Client: The target is a fibroblast growth factor from Archosauria, with this sequence: MAAAAAGNITTLPALPDDGGSGAFPPGHFKDPKRLYCKNGGFFLRINPDGRVDGVREKSDPHIKLQLQAEERGVVSIKGVNANRFLAMKEDGRLLALKCATEECFFFERLESNNYNTYRSRKYSDWYVALKRTGQYKPGPKTGPGQKAILFLPMSAKS

The starting design is a 65-residue minibinder: QEELKQLLENEVEALLVLFQRRGGFTIYELFEEIVDEVKKNHSKLSDEERDILADIVREKLREAQ

Predicted structure:
């Protein structure tokens, strides 16, 4: 037990400088992730039919996601099991497509509160977000400062 | 009741990850920081629910070692 080692202090690694770039831990783009939303405590889910929502059930097979770097600070988000890419549509719908398009890329930013946000590259005022009901929040209703846009990547390795 | 326990378990696990990003905590500090953060997020926990929270945090910290 780490608590029993009173003479030894176990510390978690510090995050690097929060200058907005993705100084994420090793394996961030290699290992599958779950994206935990601060608003309501839901994991982002990409369903096999392309619907996007949130669930709290850790064993749900469709919360396993692969983050892939398109370029520095820009990612795609793929449902591993659904094999679909998260997309933000021109009307602000959030859904998932079989092929990555221009609508499937998001700025991944480490915020000062240590959560990530995912902001549409094509529709740059709008964020990936979940409502407290577990439904996605439409892009036009999203904005900075909301809990709904705050996500924490968590390991989903089996 | 079980829905609340699952909610708190997921939140505690997430907070462990969140504070891992920050770093610099002893195990004892981590316990207190996580409990305090959950209490901020859930200002109306009963005494029983606070005891459940403490047990969850202890278990998750033990598992993280």
């Amino acid at each position: 037990m780490a608590a029993a080692a009173a003479g030894n202090i176990t510390t978690l690694p510090a995050l690097p400088d929060d200058g907005g770039s993705g100084a994420f831990p090793p394996g961030h783009f290699k290992d599958p992730k779950r994206l935990y939303c601060k608003n309501g405590g839901f994991f982002l889910r990409i369903n096999p039919d392309g619907r996007v929502d949130g669930v709290r059930e850790k064993s749900d097979p469709h919360i396993k996601l692969q983050l892939q770097a398109e370029e520095r600070g820009v990612v795609s988000i793929k449902g591993v099991n659904a094999n679909r890419f998260l997309a933000m549509k021109e009307d602000g719908r959030l859904l998932a497509l079989k092929c990555a398009t221009e609508e499937c890329f998001f700025f991944e930013r480490l915020e000062s509160n240590n959560y990530n946000t995912y902001r549409s590259r094509k529709y740059s005022d709008w964020y990936v977000a979940l409502k407290r009901t577990g439904q996605y929040k439409p892009g036009p209703k999203t904005g900075p400062g909301q809990k709904a846009i705050l996500f924490l990547p968590m390991s989903a390795k089996s | 009741q079980e829905e609340l326990k699952q909610l708190l378990e997921n939140e505690v696990e997430a907070l462990l990850v969140l504070f891992q990003r920050r770093g610099g905590f002893t195990i004892y500090e981590l316990f207190e920081e996580i409990v305090d953060e959950v209490k901020k997020n859930h200002s109306k926990l009963s005494d029983e629910e606070r005891d459940i929270l403490a047990d969850i945090v202890r278990e998750k910290l033990r598992e993280a070692q």

Where does it sit?

Consultant: Its first helix lies across the target's strand residues Y36, F43, L152 and M154, bordered by R34, R56, E57, K58 and N114. Other contacts reach the target's N-terminal loop around L12. All structures and binding outcomes here come from computation, not measurement.

Client: The first round mutates the binder with Q1→S, L7→I, E29→Q and K40→S. Is affinity likely to rise or fall?

Consultant: Likely to rise, and all four enter the baseline. Only position 7, in helix 1, has a steady contact, resting against target R56 before and after. Binder E3 gains a salt bridge to R56, and Q20 a hydrogen bond to target P13's backbone. No single mutation can take the credit.

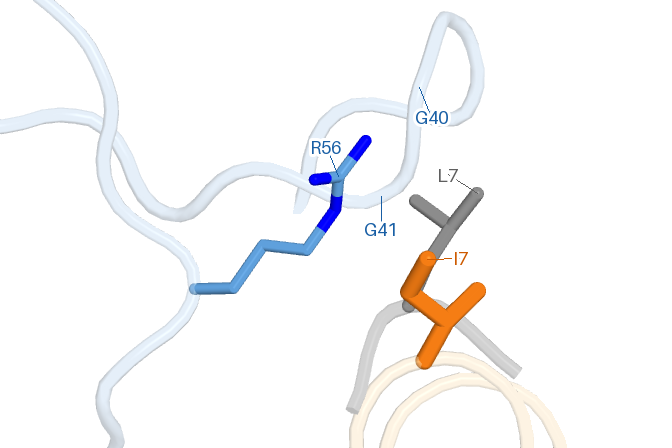
L7→I near target G40, G41 and R56, with the old side chain gray, the new one orange and target residues blue. Here and below, any dashes link polar atoms that lie close in one sampled model; only those that persist from model to model count as bonds in the text.

Client: How does N10→D fare against the baseline?

Consultant: Far worse in the prediction, so it is dropped. In helix 1, N10 touches target F43 and K58 and hydrogen-bonds to R56's backbone. The variant has no reliable placement. Aspartate loses the amide's hydrogen-bond donor and may be costly to bury beside an aromatic ring.

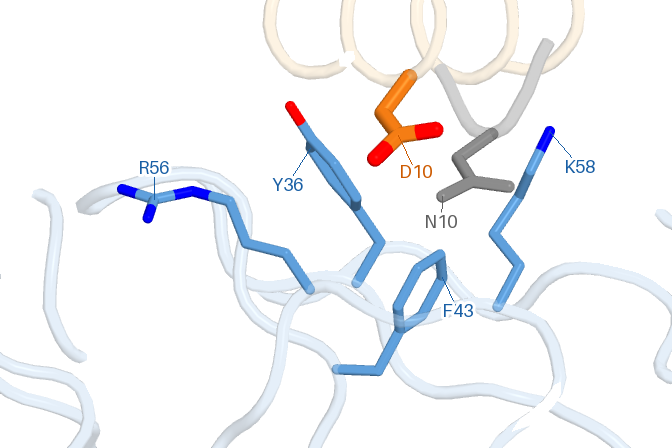
N10→D near target Y36, F43, R56 and K58.

Client: Up, down or flat after Q6→Y, R21→L and F25→Q?

Consultant: Predicted down, so the baseline stays. Y6 touches target R56 and E57 but lacks glutamine's hydrogen bond to E57. L21 touches N114, giving up arginine's hydrogen bonds to N116 and the N114 backbone. Loop position 25 loses a faint contact, and the binder shifts. Any of these might contribute.

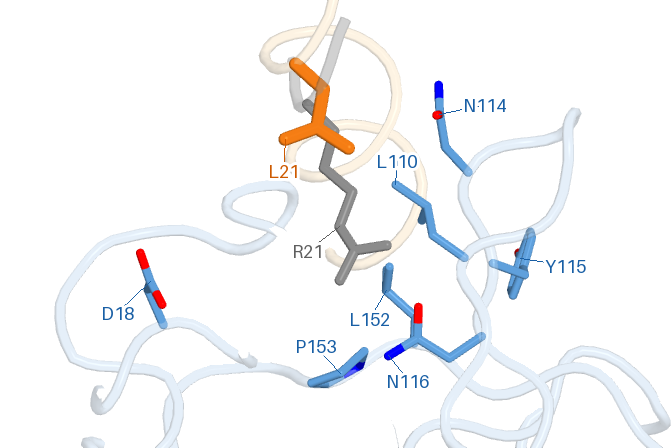
R21→L near target N114, N116 and L152.

Client: Do E3→L, N10→H and F31→I make the association less stable?

Consultant: Yes, much less stable in the model, and they are discarded. The binder sits differently, with no salt bridge from position 3 to target R56 and no steady contact from H10. Position 31, in helix 2, has none either way. Losing helix 1's hold around R56 may be responsible.

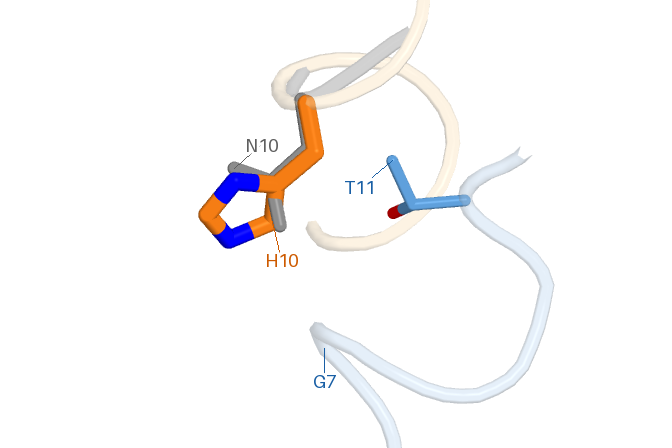
N10→H with target G7 and T11, the old binder overlaid on the new pose.

Client: Briefly, Q6→S, L16→F, E37→D and S40→E?

Consultant: They greatly impair predicted binding and are left behind. S6 loses target R56 and E57, D37 loses the salt bridge to K38, and F16 loses a light touch on L12. E40 only grazes K147. The shorter side chains at 6 and 37 may fall short of their partners.

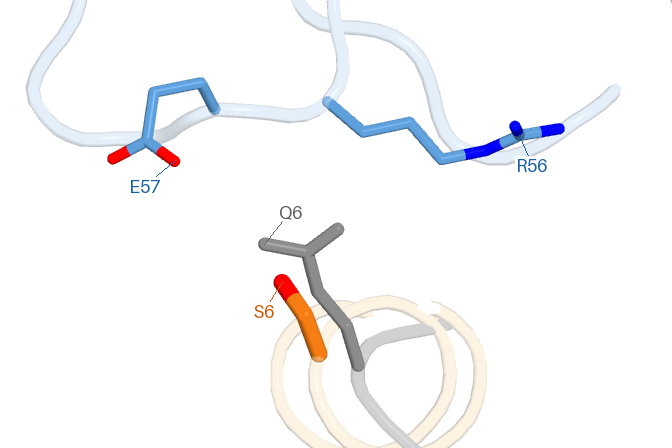
Q6→S near target R56 and E57.

Client: Would Y28→E make the binder better?

Consultant: Probably yes, by the prediction, and it joins the baseline. Neither side chain at this helix 2 position touches the target steadily, so the contacts do not explain the gain.

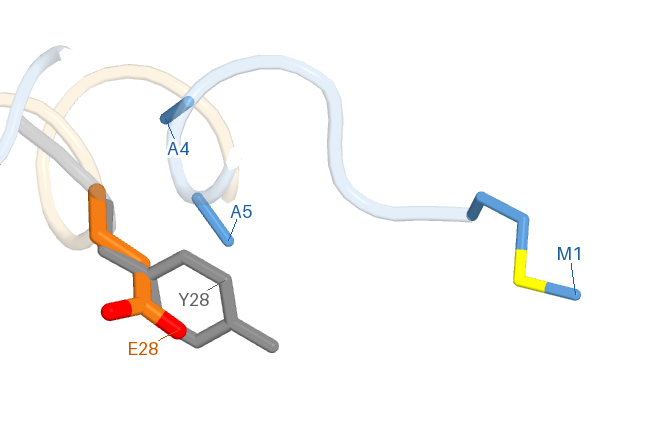
Y28→E with target M1, A4 and A5.

Client: Is Q6→E likely to gain or lose affinity?

Consultant: Likely neither, and Q6 stays. Glutamate gives up the contact with target R56 and the hydrogen bond to E57, and sits near E57's like charge. That suggests Q6's contacts contribute little.

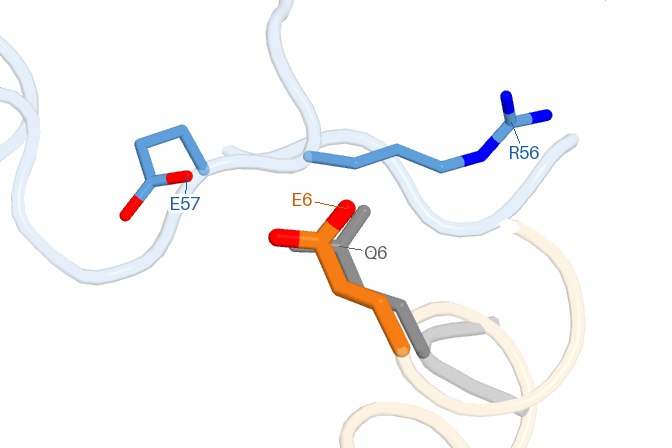
Q6→E near target R56 and E57.

Client: How does R21→M compare?

Consultant: About equally in the model, so R21 remains. Methionine touches target N114 without arginine's hydrogen bonds. The binder shifts, with N10 trading target K58 for Y36 and Q20 losing its bond to P13. Those hydrogen bonds seem dispensable, which cautions against blaming their loss for round three.

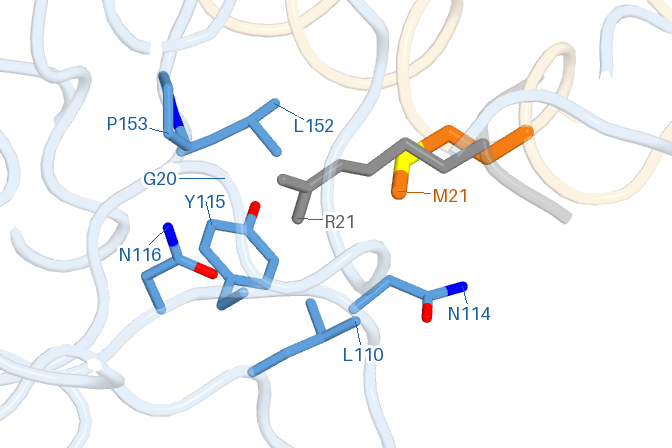
R21→M near target N114, N116 and L152.

Client: Up, down or flat after F31→L?

Consultant: Down, as computed, so F31 stays. Neither residue has a steady target contact, yet the binder shifts, with E13 leaving target M154 and Q20 leaving P13 and L15. Phenylalanine may support the binder's own fold.

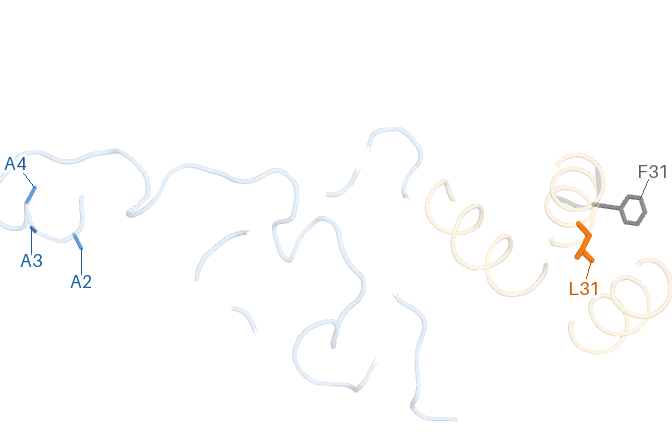
F31→L with target A2, A3 and A4.

Client: Does A14→Y destabilize the association?

Consultant: Yes, severely in the prediction, and it is rejected. Alanine's methyl group, in helix 1, nestles against target Y36 and M154. With tyrosine the complex has no dependable arrangement, probably because the ring cannot fit where the helix lies so close.

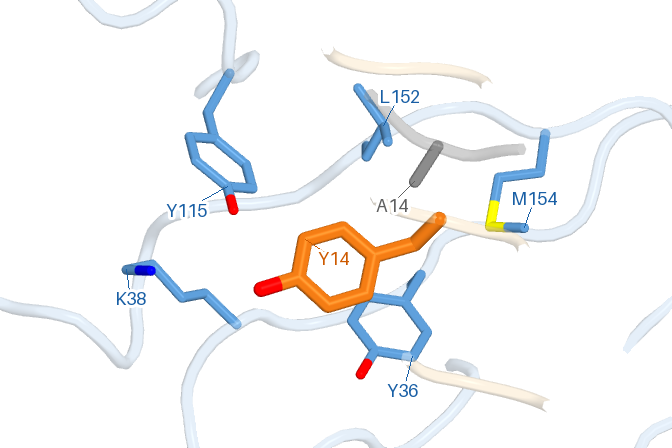
A14→Y near target Y36, L152 and M154.

Client: Briefly, E13→R, Q20→E and R21→K?

Consultant: They sharply impair modelled binding, and none is kept. The binder moves to another pose, where E20 pairs with target R72 and neither R13 nor K21 has a steady contact. E13's salt bridges to R34 and K58 are gone. Reversing the charge beside those basic residues is a plausible cause, though not isolated.

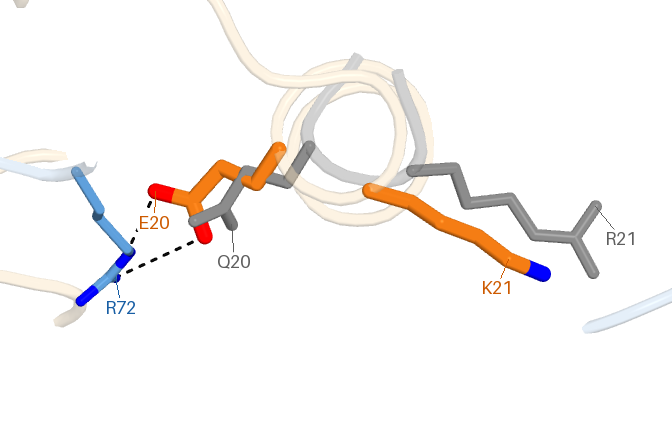
R21→K and Q20→E with target R72, the old binder overlaid on the new pose.

Client: Would I7→M, L18→Y, R21→Y and L30→I make it better?

Consultant: Probably not; the prediction is far worse, with no trustworthy placement, so the baseline stands. All four original residues touch the target: I7 at R56, L18 at N114, Y115 and L152, R21 around N114, and L30 at L12. Two tyrosines on neighbouring helical turns may crowd the N114 region.

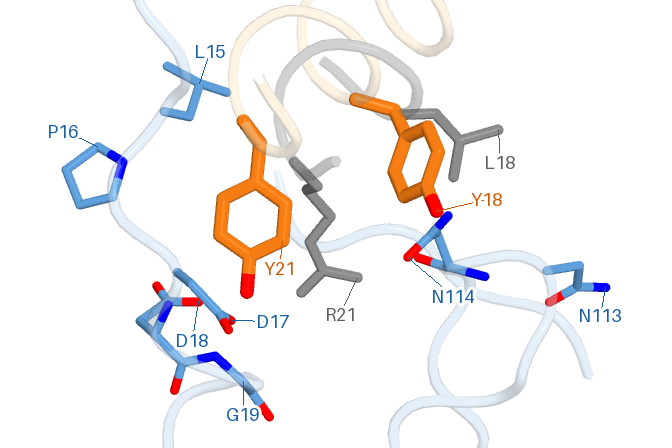
R21→Y and L18→Y with target D18, N113 and N114, overlaid on the earlier pose.

Client: Are F25→Y, R58→Q and L61→F likely to gain or lose affinity?

Consultant: Predicted affinity holds, and they are not adopted. Position 25 trades a faint touch on target T11 and L12 for one on T10. In helix 3, position 58 stays out of contact and 61 stops brushing L12. Binder L30 also leaves L12, apparently at little net cost.

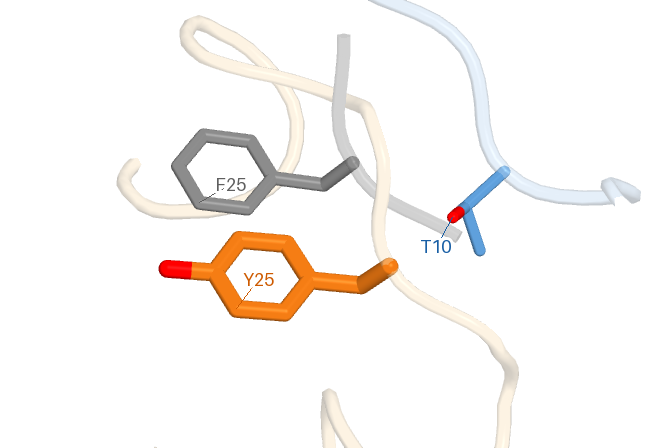
F25→Y near target T10.

Client: How do Q6→N, I7→E, R21→N and F31→D fare?

Consultant: Worse in the model, so they are set aside. E7 gains salt bridges to target R56 and R132, but N6 loses E57, N21 has no steady contact, and the binder shifts. D31 may weaken the fold, consistent with F31→L. New salt bridges do not guarantee a net gain.

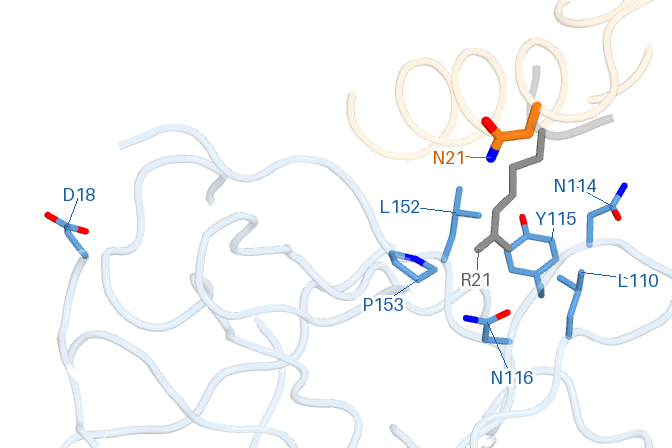
R21→N near target N114, N116 and L152.

Client: Up, down or flat after N10→F, F25→Y and A64→F?

Consultant: Predicted up, and all three enter the baseline. F10 gives up the hydrogen bond to target R56 but spreads against R34, F43, E57, K58 and I63. Y25 forms a backbone-to-backbone hydrogen bond with L12, which position 64 still touches. The binder shifts, and its E11 hydrogen-bonds to target Y36.

A large nonpolar ring plausibly suits F43, I63 and the hydrocarbon stems of the charged residues better than aspartate or the more polar histidine. Still, no variant isolates F10.

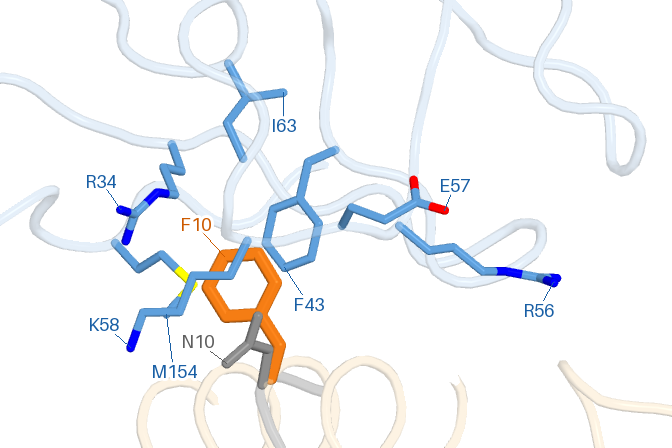
N10→F near target R34, F43, K58 and I63, the old binder overlaid on the new pose.

Client: Do V17→F, R22→I, H42→W and F64→Y make the association less stable?

Consultant: Yes, far less stable by prediction, so none is retained. F17 still touches target L152 and M154, W42 still touches R56, and I22 settles against N114, while Y64 loses L12. Added bulk may strain the fit, but the contacts do not clearly explain so large a drop.

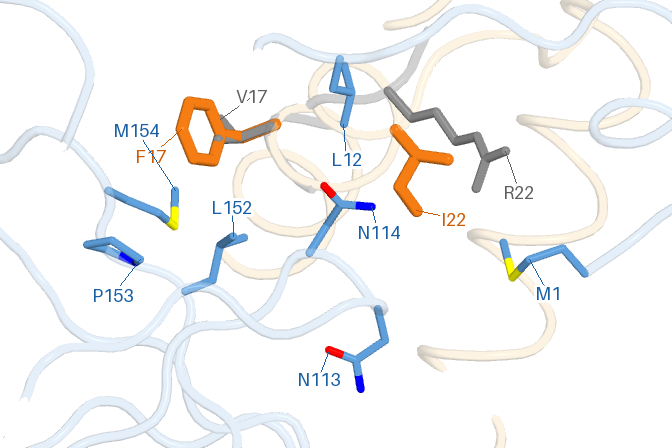
V17→F and R22→I near target N114, L152 and M154, the old binder overlaid on the new pose.

Client: Briefly, A14→D?

Consultant: It badly impairs predicted binding, and A14 stays. Alanine now sits against target Y36, F43 and M154, whereas the variant cannot be placed with confidence. Burying a charge there is probably costly. Together with the tyrosine result, this suggests a spot for something small and nonpolar.

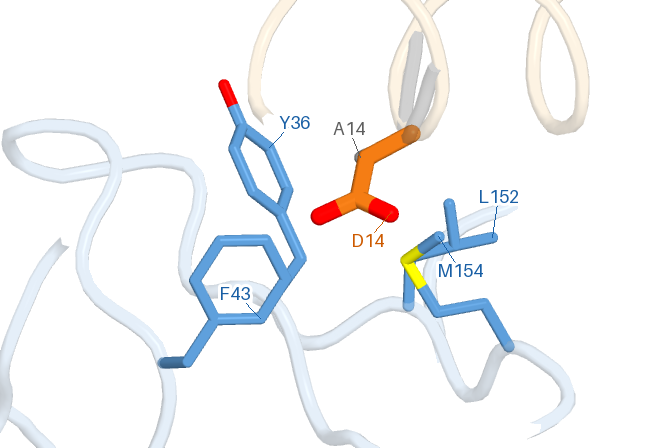
A14→D near target Y36, F43 and M154, overlaid on the earlier pose.

Client: Which design comes out best?

Consultant: The one from round fifteen, carrying Q1→S, L7→I, N10→F, F25→Y, Y28→E, E29→Q, K40→S and A64→F. It is predicted to bind far better than the start, with a confidently modelled interface. Its sequence is: SEELKQILEFEVEALLVLFQRRGGYTIEQLFEEIVDEVKSNHSKLSDEERDILADIVREKLREFQ

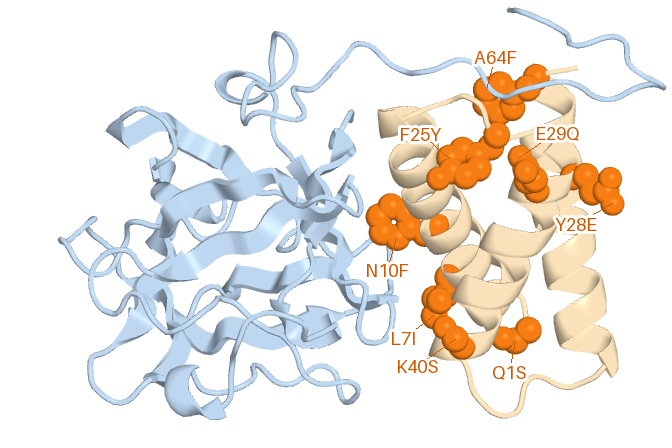
The final complex, with the target pale blue, the binder pale orange and side chains that differ from the start as orange spheres.

Client: What does this target want from a binder?

Consultant: The predictions favor a closely fitted, largely nonpolar face on helix 1. That means phenylalanine at 10 by target F43 and I63, alanine at 14 against Y36 and M154, and aliphatic V17 and L18 over L152. Around these, binder I7 meets target R56, E11 bonds to Y36, and E13 pairs with K58. Binder residues 24 to 27 hold the target's N-terminal loop largely through backbone hydrogen bonds, while L30 and F64 flank its L12.

Position 6 tolerates glutamate and 21 tolerates methionine. Away from steady contact, the predictions favor E28 and F31. They disfavor aspartate at 10 and bulk or charge at 14. Less certainly, since these come only in combinations, they disfavor a positive charge at 13 and aromatic rings at 17 and 18.